Mutating a minibinder against Spiroplasma Spx

The target is the transcriptional regulator Spx from Spiroplasma: MIKVYVSPSCLSSKKVIQFFDKHKIPYIKRNIIQNPLTESEIKVLLQFVPNGVHDIVSSRAKFIKMHAVNIENLRMKEVYELIKTSPTVLKRPIILQEDKKRIQIGYNEDEIELFLRDNLEKEFDDYYKIF

The starting minibinder is: LEEIIRPIQERIRALEADAEELDQQIREEQARARREGARGPSPKEERLKRLRKMIRREIVMWRALLAKANEAAQ

Structure prediction before any mutation:
Amino acid sequence: MIKVYVSPSCLSSKKVIQFFDKHKIPYIKRNIIQNPLTESEIKVLLQFVPNGVHDIVSSRAKFIKMHAVNIENLRMKEVYELIKTSPTVLKRPIILQEDKKRIQIGYNEDEIELFLRDNLEKEFDDYYKIF
Amino acid sequence: LEEIIRPIQERIRALEADAEELDQQIREEQARARREGARGPSPKEERLKRLRKMIRREIVMWRALLAKANEAAQ
């Protein structure tokens, strides 16, 4: 199952949703502002990215810049608390497909095609098995 | 088997519509690039062509699946 973590008024998030809707790719949308990620969910994201917190937290986020937060010096408990209390520090969108061990952060026109290809292949295989 | 054939037909029509839309987007990108003096395909044009190639391959596969489904219905 594909999960898409988004925020309202994020253009890149809208592009991902529009692509998935257009191509009838099934997904679950999560508004991370209204329903912030749990510590457990953040741990899952960190397992899938090569560079840890730097891959999922934006150093350009308003909260980070306003408070001069040094992400490199945060302990993991502090990272979880930061994301829970200031969800806008998360990069958006995040596309997670745990069964394929796949994560995409941001809207990337080249990488988004992989989700379409995989969905078409799955649908094809499901029908092909009937015959 | 009609329950299976109809969704397959609908997928083929959607893929064909996607290919037509990509053809249009490629022409628009080519025209844009020419107005700006480019002398070869832009990265966007190359990306669109790669996606179109994938969609066209899928259409071939899905048409073969439809033929198999129609044969099974007889």

Every structure and every change in binding described here is predicted, not measured.

The first step is L65R, in the binder's second helix, and the variant is predicted to lose much of its affinity. Leu65 nestles among the target's Phe124, Tyr127, Tyr128 and Phe131, whereas with arginine the binder cannot be placed reliably. This aromatic cluster probably needs a nonpolar partner and makes burying a charge costly. Leucine stays.

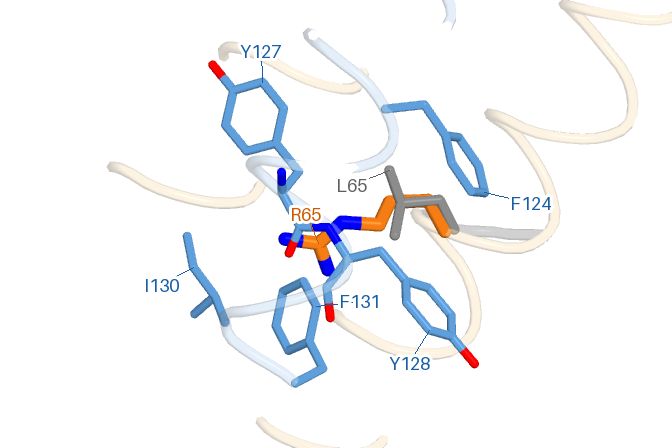
L65R laid onto the earlier design's pose, with the old side chain gray, the new one orange, and target Phe124, Tyr127, Tyr128, Ile130 and Phe131 blue. These views use one predicted model apiece and draw its polar contacts as dashes; a bond that most other predictions lack is treated as absent in the text.

Variant E71A behaves in the model as a binder equivalent to the starting design. Near the end of the second helix, neither glutamate nor alanine keeps in touch with the target, so the charge seems to matter little. The mutation is not kept.

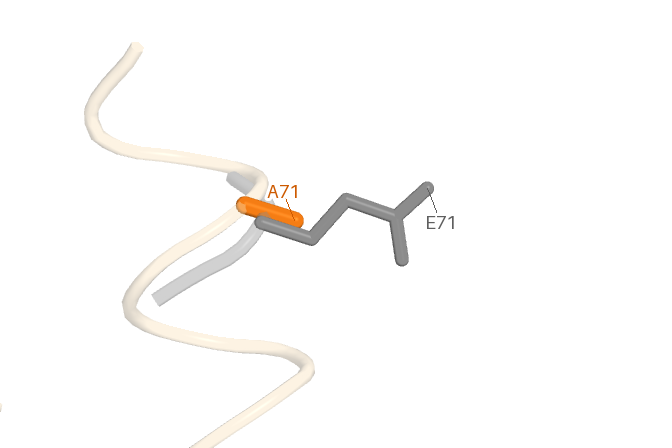
E71A, with no target residue near enough to draw.

By the model's reckoning, the R50Y variant is a far weaker binder. Arg50, on the second helix, forms salt bridges with the target's Asp110 and Glu113, and the tyrosine variant yields no trustworthy complex. A bulky neutral ring is presumably a poor substitute for a flexible positive side chain beside these acids. Arginine remains.

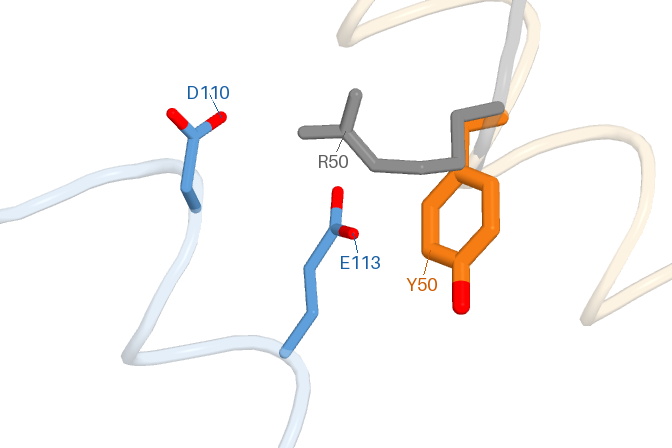
R50Y beside target Asp110 and Glu113.

Swap in M61K and the binder is predicted to end up stronger. Methionine and lysine at this second-helix position both rest against the target's Phe124. Elsewhere, binder Arg11 gains a hydrogen bond to the backbone of target His23, and binder Glu58 no longer sits close to the like-charged target Glu121. Lysine may offset that crowding of negative charge while its carbon chain still covers the ring. This becomes the best design so far.

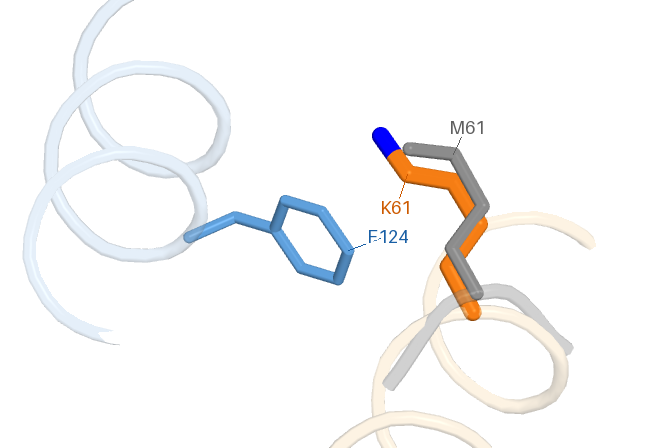
M61K beside target Phe124.

The K68I variant is expected to lose affinity relative to that design. Lys68, late in the second helix, lies along the target's Tyr128 and Phe131, but isoleucine reaches only Phe131. The hydrogen bond from binder Arg11 also disappears. The branched side chain is probably too short to span both rings, and lysine is retained.

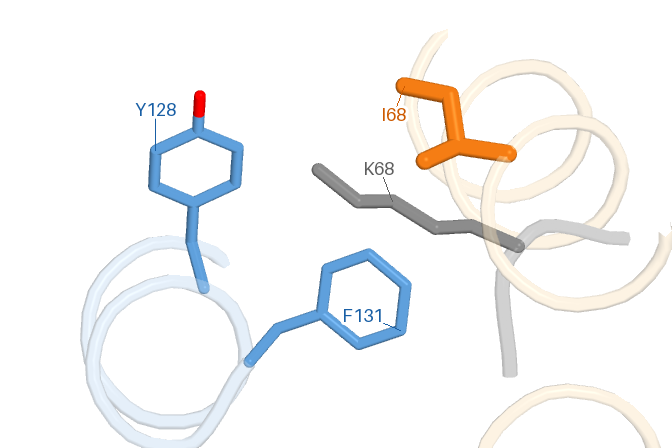
K68I beside target Tyr128 and Phe131.

The variant combining R47Y and M54L is modelled as a severely compromised binder. On the second helix, Arg47 forms salt bridges with target Glu109 and Asp110, while Met54 leans on target Leu116. After the change, no dependable binding arrangement emerges. Lost charge pairing is a plausible cause, but this step cannot separate the mutations, and both are dropped.

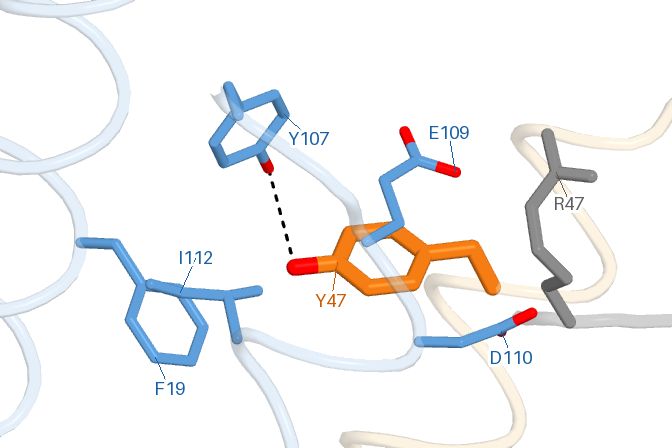
R47Y among target Phe19, Tyr107, Glu109, Asp110 and Ile112.

By the model's reckoning, A33Q is as good a binder as the best design so far. This first-helix position makes no lasting contact with the target as either alanine or glutamine, which likely explains the indifference. Alanine stays.

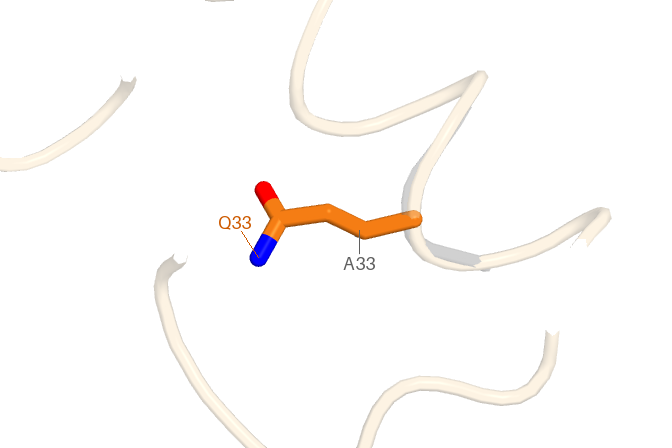
A33Q, with no target residue near enough to draw.

Swap in A14E and E58F together and predicted binding strengthens. On the first helix, Ala14 has no steady partner, but Glu14 forms a salt bridge with target Lys24. On the second, Phe58 keeps glutamate's contact with target Leu120 and extends it to Glu121. Binder Ile8 gains target Phe131, while binder Arg11 and Leu15 leave Leu120 and Arg11 gives up its backbone hydrogen bond. A new charge pair and a nonpolar ring beside a leucine both make chemical sense, though neither can claim the gain alone. Both join M61K in the best design so far.

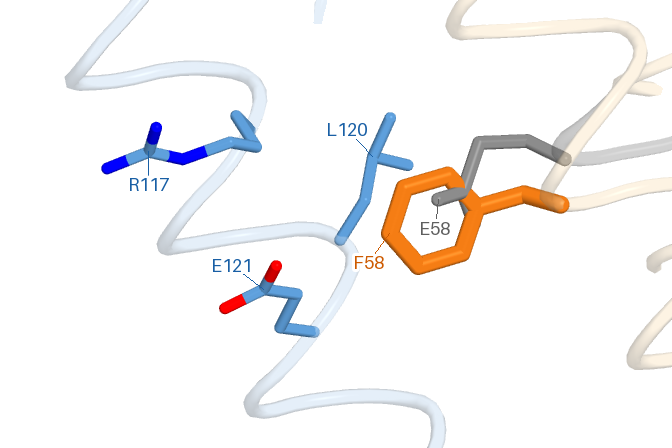
E58F beside target Arg117, Leu120 and Glu121.

The variant with R50N and L51A is predicted to lose affinity. Asn50 makes none of arginine's salt bridges with target Asp110 and Glu113. Next door, binder Leu51 only grazes target Glu113 and Leu116, and alanine grazes just Glu113. Binder Leu65 also loses target Tyr128. The missing charge looks the likelier cause, although it is not isolated here. Neither mutation is kept.

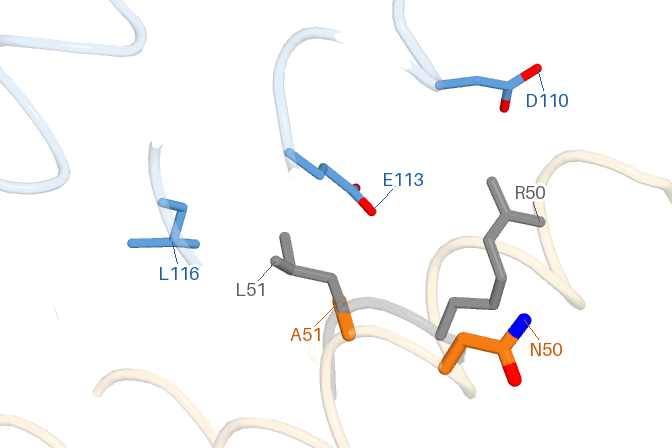
R50N and L51A beside target Asp110, Glu113 and Leu116.

Variant L65K behaves in the model as a badly compromised binder. Leucine's contacts with target Phe124, Tyr128 and Phe131 give way to a complex too uncertain to interpret. As with arginine, the aromatic cluster appears to reject a positive charge at its center, so Leu65 remains.

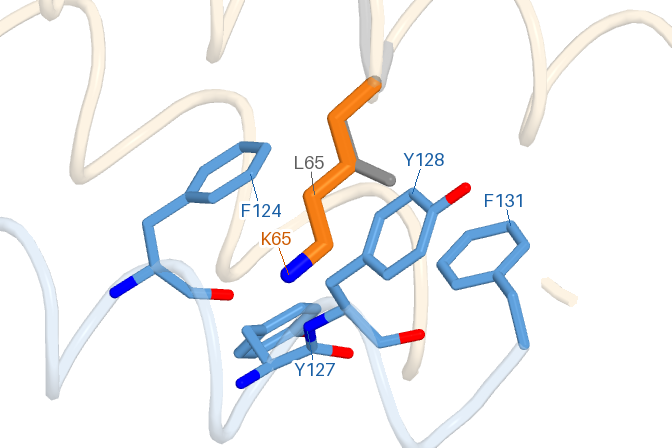
L65K laid onto the earlier design's pose, with target Phe124, Tyr127, Tyr128 and Phe131.

As computed, the variant with P7K and A33Q is as good a binder as the best design so far. Pro7, early in the first helix, sits against target Tyr127, which lysine only brushes, and Gln33 again finds no partner. Gains elsewhere, such as binder Leu15 returning to target Leu120, may balance the losses. The pair is not carried forward.

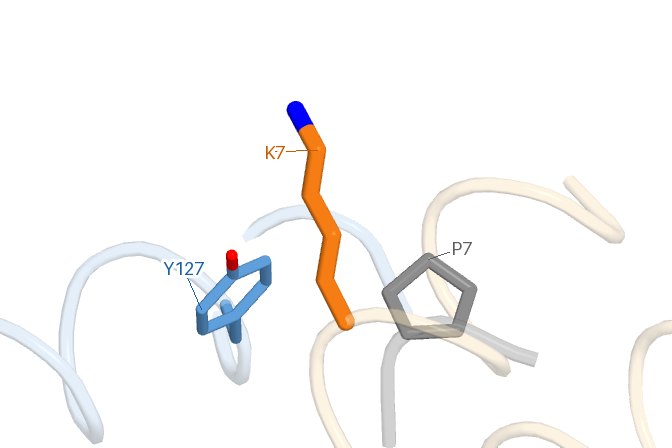
P7K beside target Tyr127.

Swap in R47Y alone and the binder ends up weaker in the prediction. Tyrosine still lies against target Glu109 but cannot reproduce arginine's salt bridge to it. This suggests that the charge at binder position 47 contributes something that touch alone does not. Arginine stays.

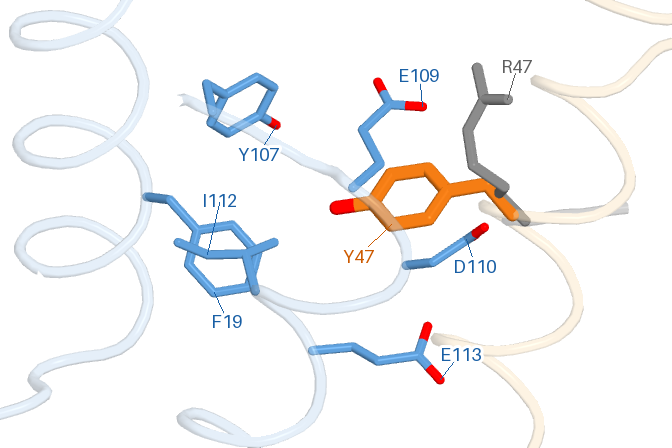
R47Y among target Phe19, Tyr107, Glu109, Asp110, Ile112 and Glu113.

The variant with E21I and F58Y is expected to lose a great deal of affinity. Glu21, on the first helix, forms a salt bridge with target Lys22, whereas isoleucine has no stable contact. Tyr58 keeps phenylalanine's contacts with target Leu120 and Glu121, reaches Arg117, and hydrogen bonds to Glu121 and the Arg117 backbone. Extra hydrogen bonds therefore guarantee nothing. The lost salt bridge, the cost of stripping water from the hydroxyl, or both may outweigh them. Both mutations are discarded.

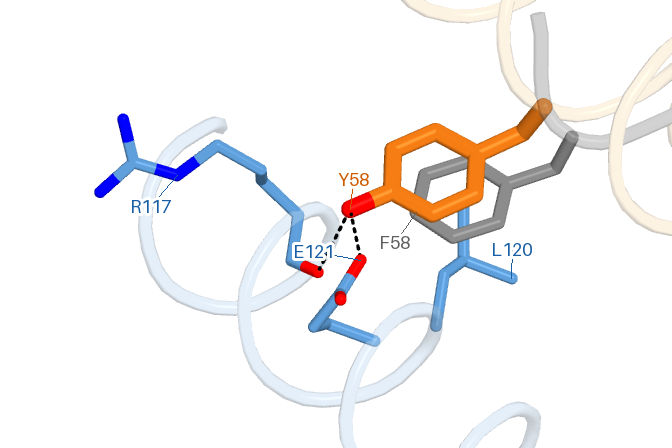
F58Y beside target Arg117, Leu120 and Glu121.

Variant R47E is modelled as a greatly compromised binder. Glutamate still touches target Glu109, but in place of arginine's salt bridge it brings a negative charge close to both Glu109 and Asp110. Turning attraction into repulsion would explain why this costs more than neutral tyrosine alone does. Arg47 is retained.

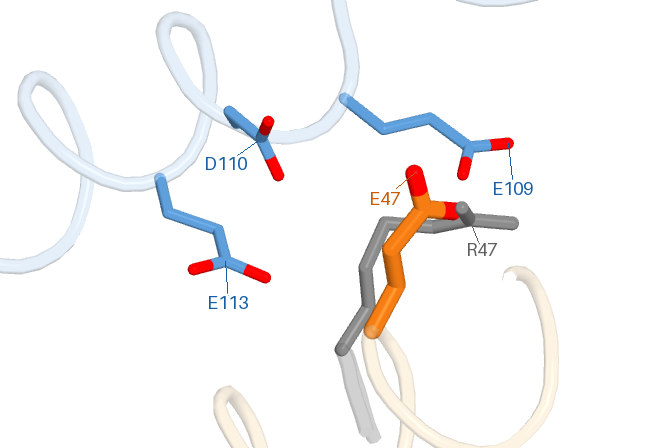
R47E beside target Glu109, Asp110 and Glu113.

By the model's reckoning, the reversion K61M binds as well as the best design so far. Either side chain rests on target Phe124. Lysine's earlier advantage may have depended on the nearby negative charge of binder Glu58, which is now a phenylalanine. A mutation's value can thus change with its neighbors. With no gain from reverting, Lys61 stays.

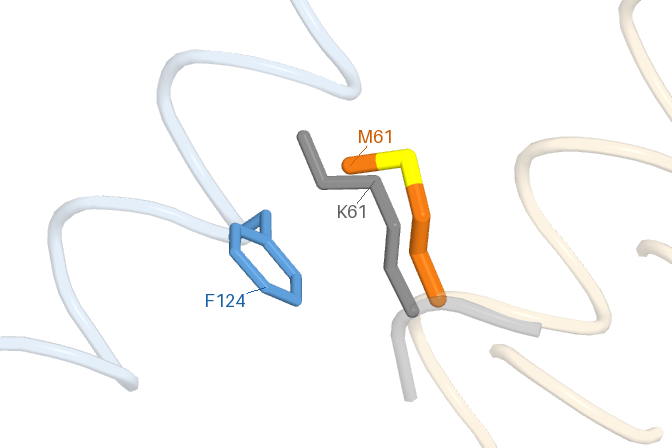
K61M beside target Phe124.

Swap in W62F and the binder is predicted to end up stronger. On the second helix, phenylalanine meets the same target residues as tryptophan: Glu123, Phe124 and Tyr127. Elsewhere, binder Leu1 reaches target Phe131, binder Leu15 regains target Leu120, and binder Arg11 recovers its hydrogen bond to the target's His23 backbone. Other contacts lapse, including binder Glu14's salt bridge. The smaller ring may let the helices settle more comfortably, though its own contacts do not explain the gain. This is now the best design so far.

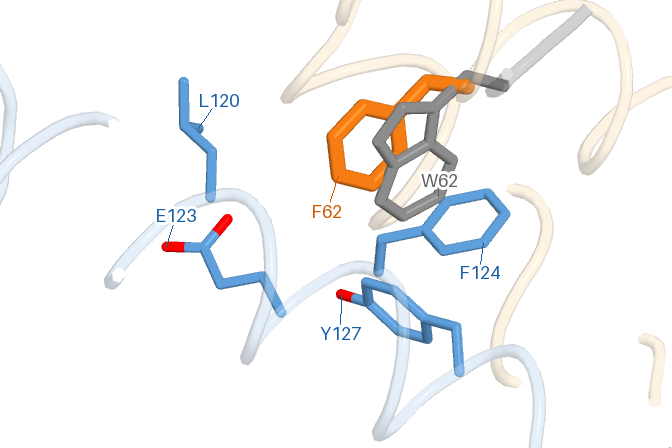
W62F beside target Leu120, Glu123, Phe124 and Tyr127.

The variant with R11H and A69W is predicted to lose affinity. On the first helix, His11 offers a hydrogen bond to target Glu123 in place of arginine's salt bridge, and misses the backbone of target His23. On the second, Trp69 adds target Ile130 to alanine's contact with Phe131, but binder Leu1 and Leu65 lose Phe131. Either histidine's shorter reach or crowding by tryptophan could be responsible, and neither mutation is kept.

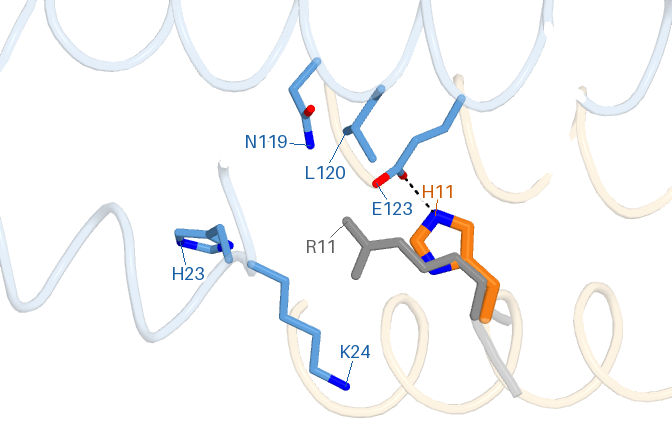
R11H among target His23, Lys24, Asn119, Leu120 and Glu123.

Variant F58L behaves in the model as a much poorer binder. Phe58 spreads across target Arg117, Leu120 and Glu121, while leucine touches Leu120 and Phe124. Binder Ile4 and Pro7 also part from target Tyr127, and binder Arg11 loses its backbone hydrogen bond. Being hydrophobic is apparently not enough here, and phenylalanine's broad, flat face may be what fits. Phe58 stays.

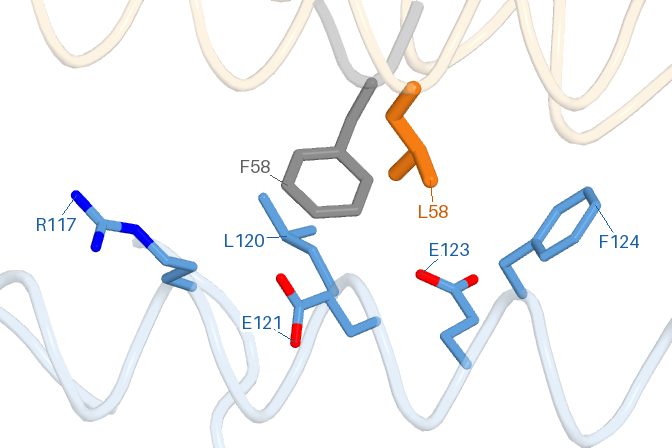
F58L among target Arg117, Leu120, Glu121, Glu123 and Phe124.

By the model's reckoning, the variant with M54Y and L65F is a far weaker binder. Met54 contacts target Leu116 and Arg117, but tyrosine keeps only Arg117, which binder Phe58 loses. Phe65 meets the same aromatic target residues as leucine. Larger, stiffer side chains may disturb the fit at either site, but the contacts do not show which matters more. Both mutations are dropped.

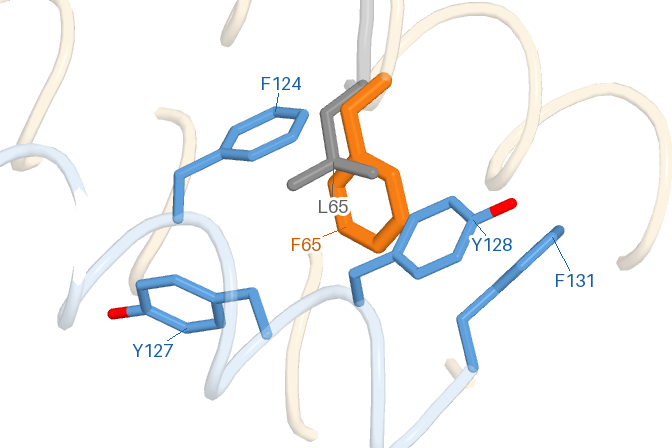
L65F beside target Phe124, Tyr127, Tyr128 and Phe131.

The best design overall carries A14E, E58F, M61K and W62F. It has a confidently modelled interface and is predicted to bind far better than the starting design.

Its sequence is: LEEIIRPIQERIRELEADAEELDQQIREEQARARREGARGPSPKEERLKRLRKMIRRFIVKFRALLAKANEAAQ

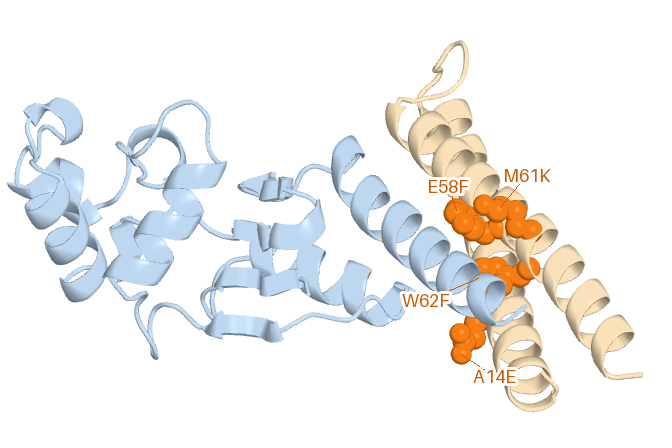
The whole final complex, with the target pale blue, the binder pale orange, and the side chains of A14E, E58F, M61K and W62F as orange spheres.

Against Spx, the predictions favor a closely fitted nonpolar core flanked by complementary charges. In the core, they favor phenylalanine at binder position 58, over target Leu120, and phenylalanine rather than tryptophan at 62. Binder Leu65 suits the target's cluster of Phe124, Tyr127, Tyr128 and Phe131, bordered by binder Ile4, Ile8 and Ala69. Long, flexible side chains suit the edge: lysine or methionine at binder position 61, and lysine over isoleucine at 68.

At the target's acidic patch of Glu109, Asp110 and Glu113, the predictions favor arginine at binder positions 47 and 50. They also support keeping binder Arg11, Glu14, Glu21 and Met54, although these are changed only alongside other mutations. Binder positions 33 and 71 tolerate the substitutions tried. The changes they argue against are a positive charge at binder position 65, a neutral or especially a negative residue at 47, tyrosine at 50 and leucine at 58.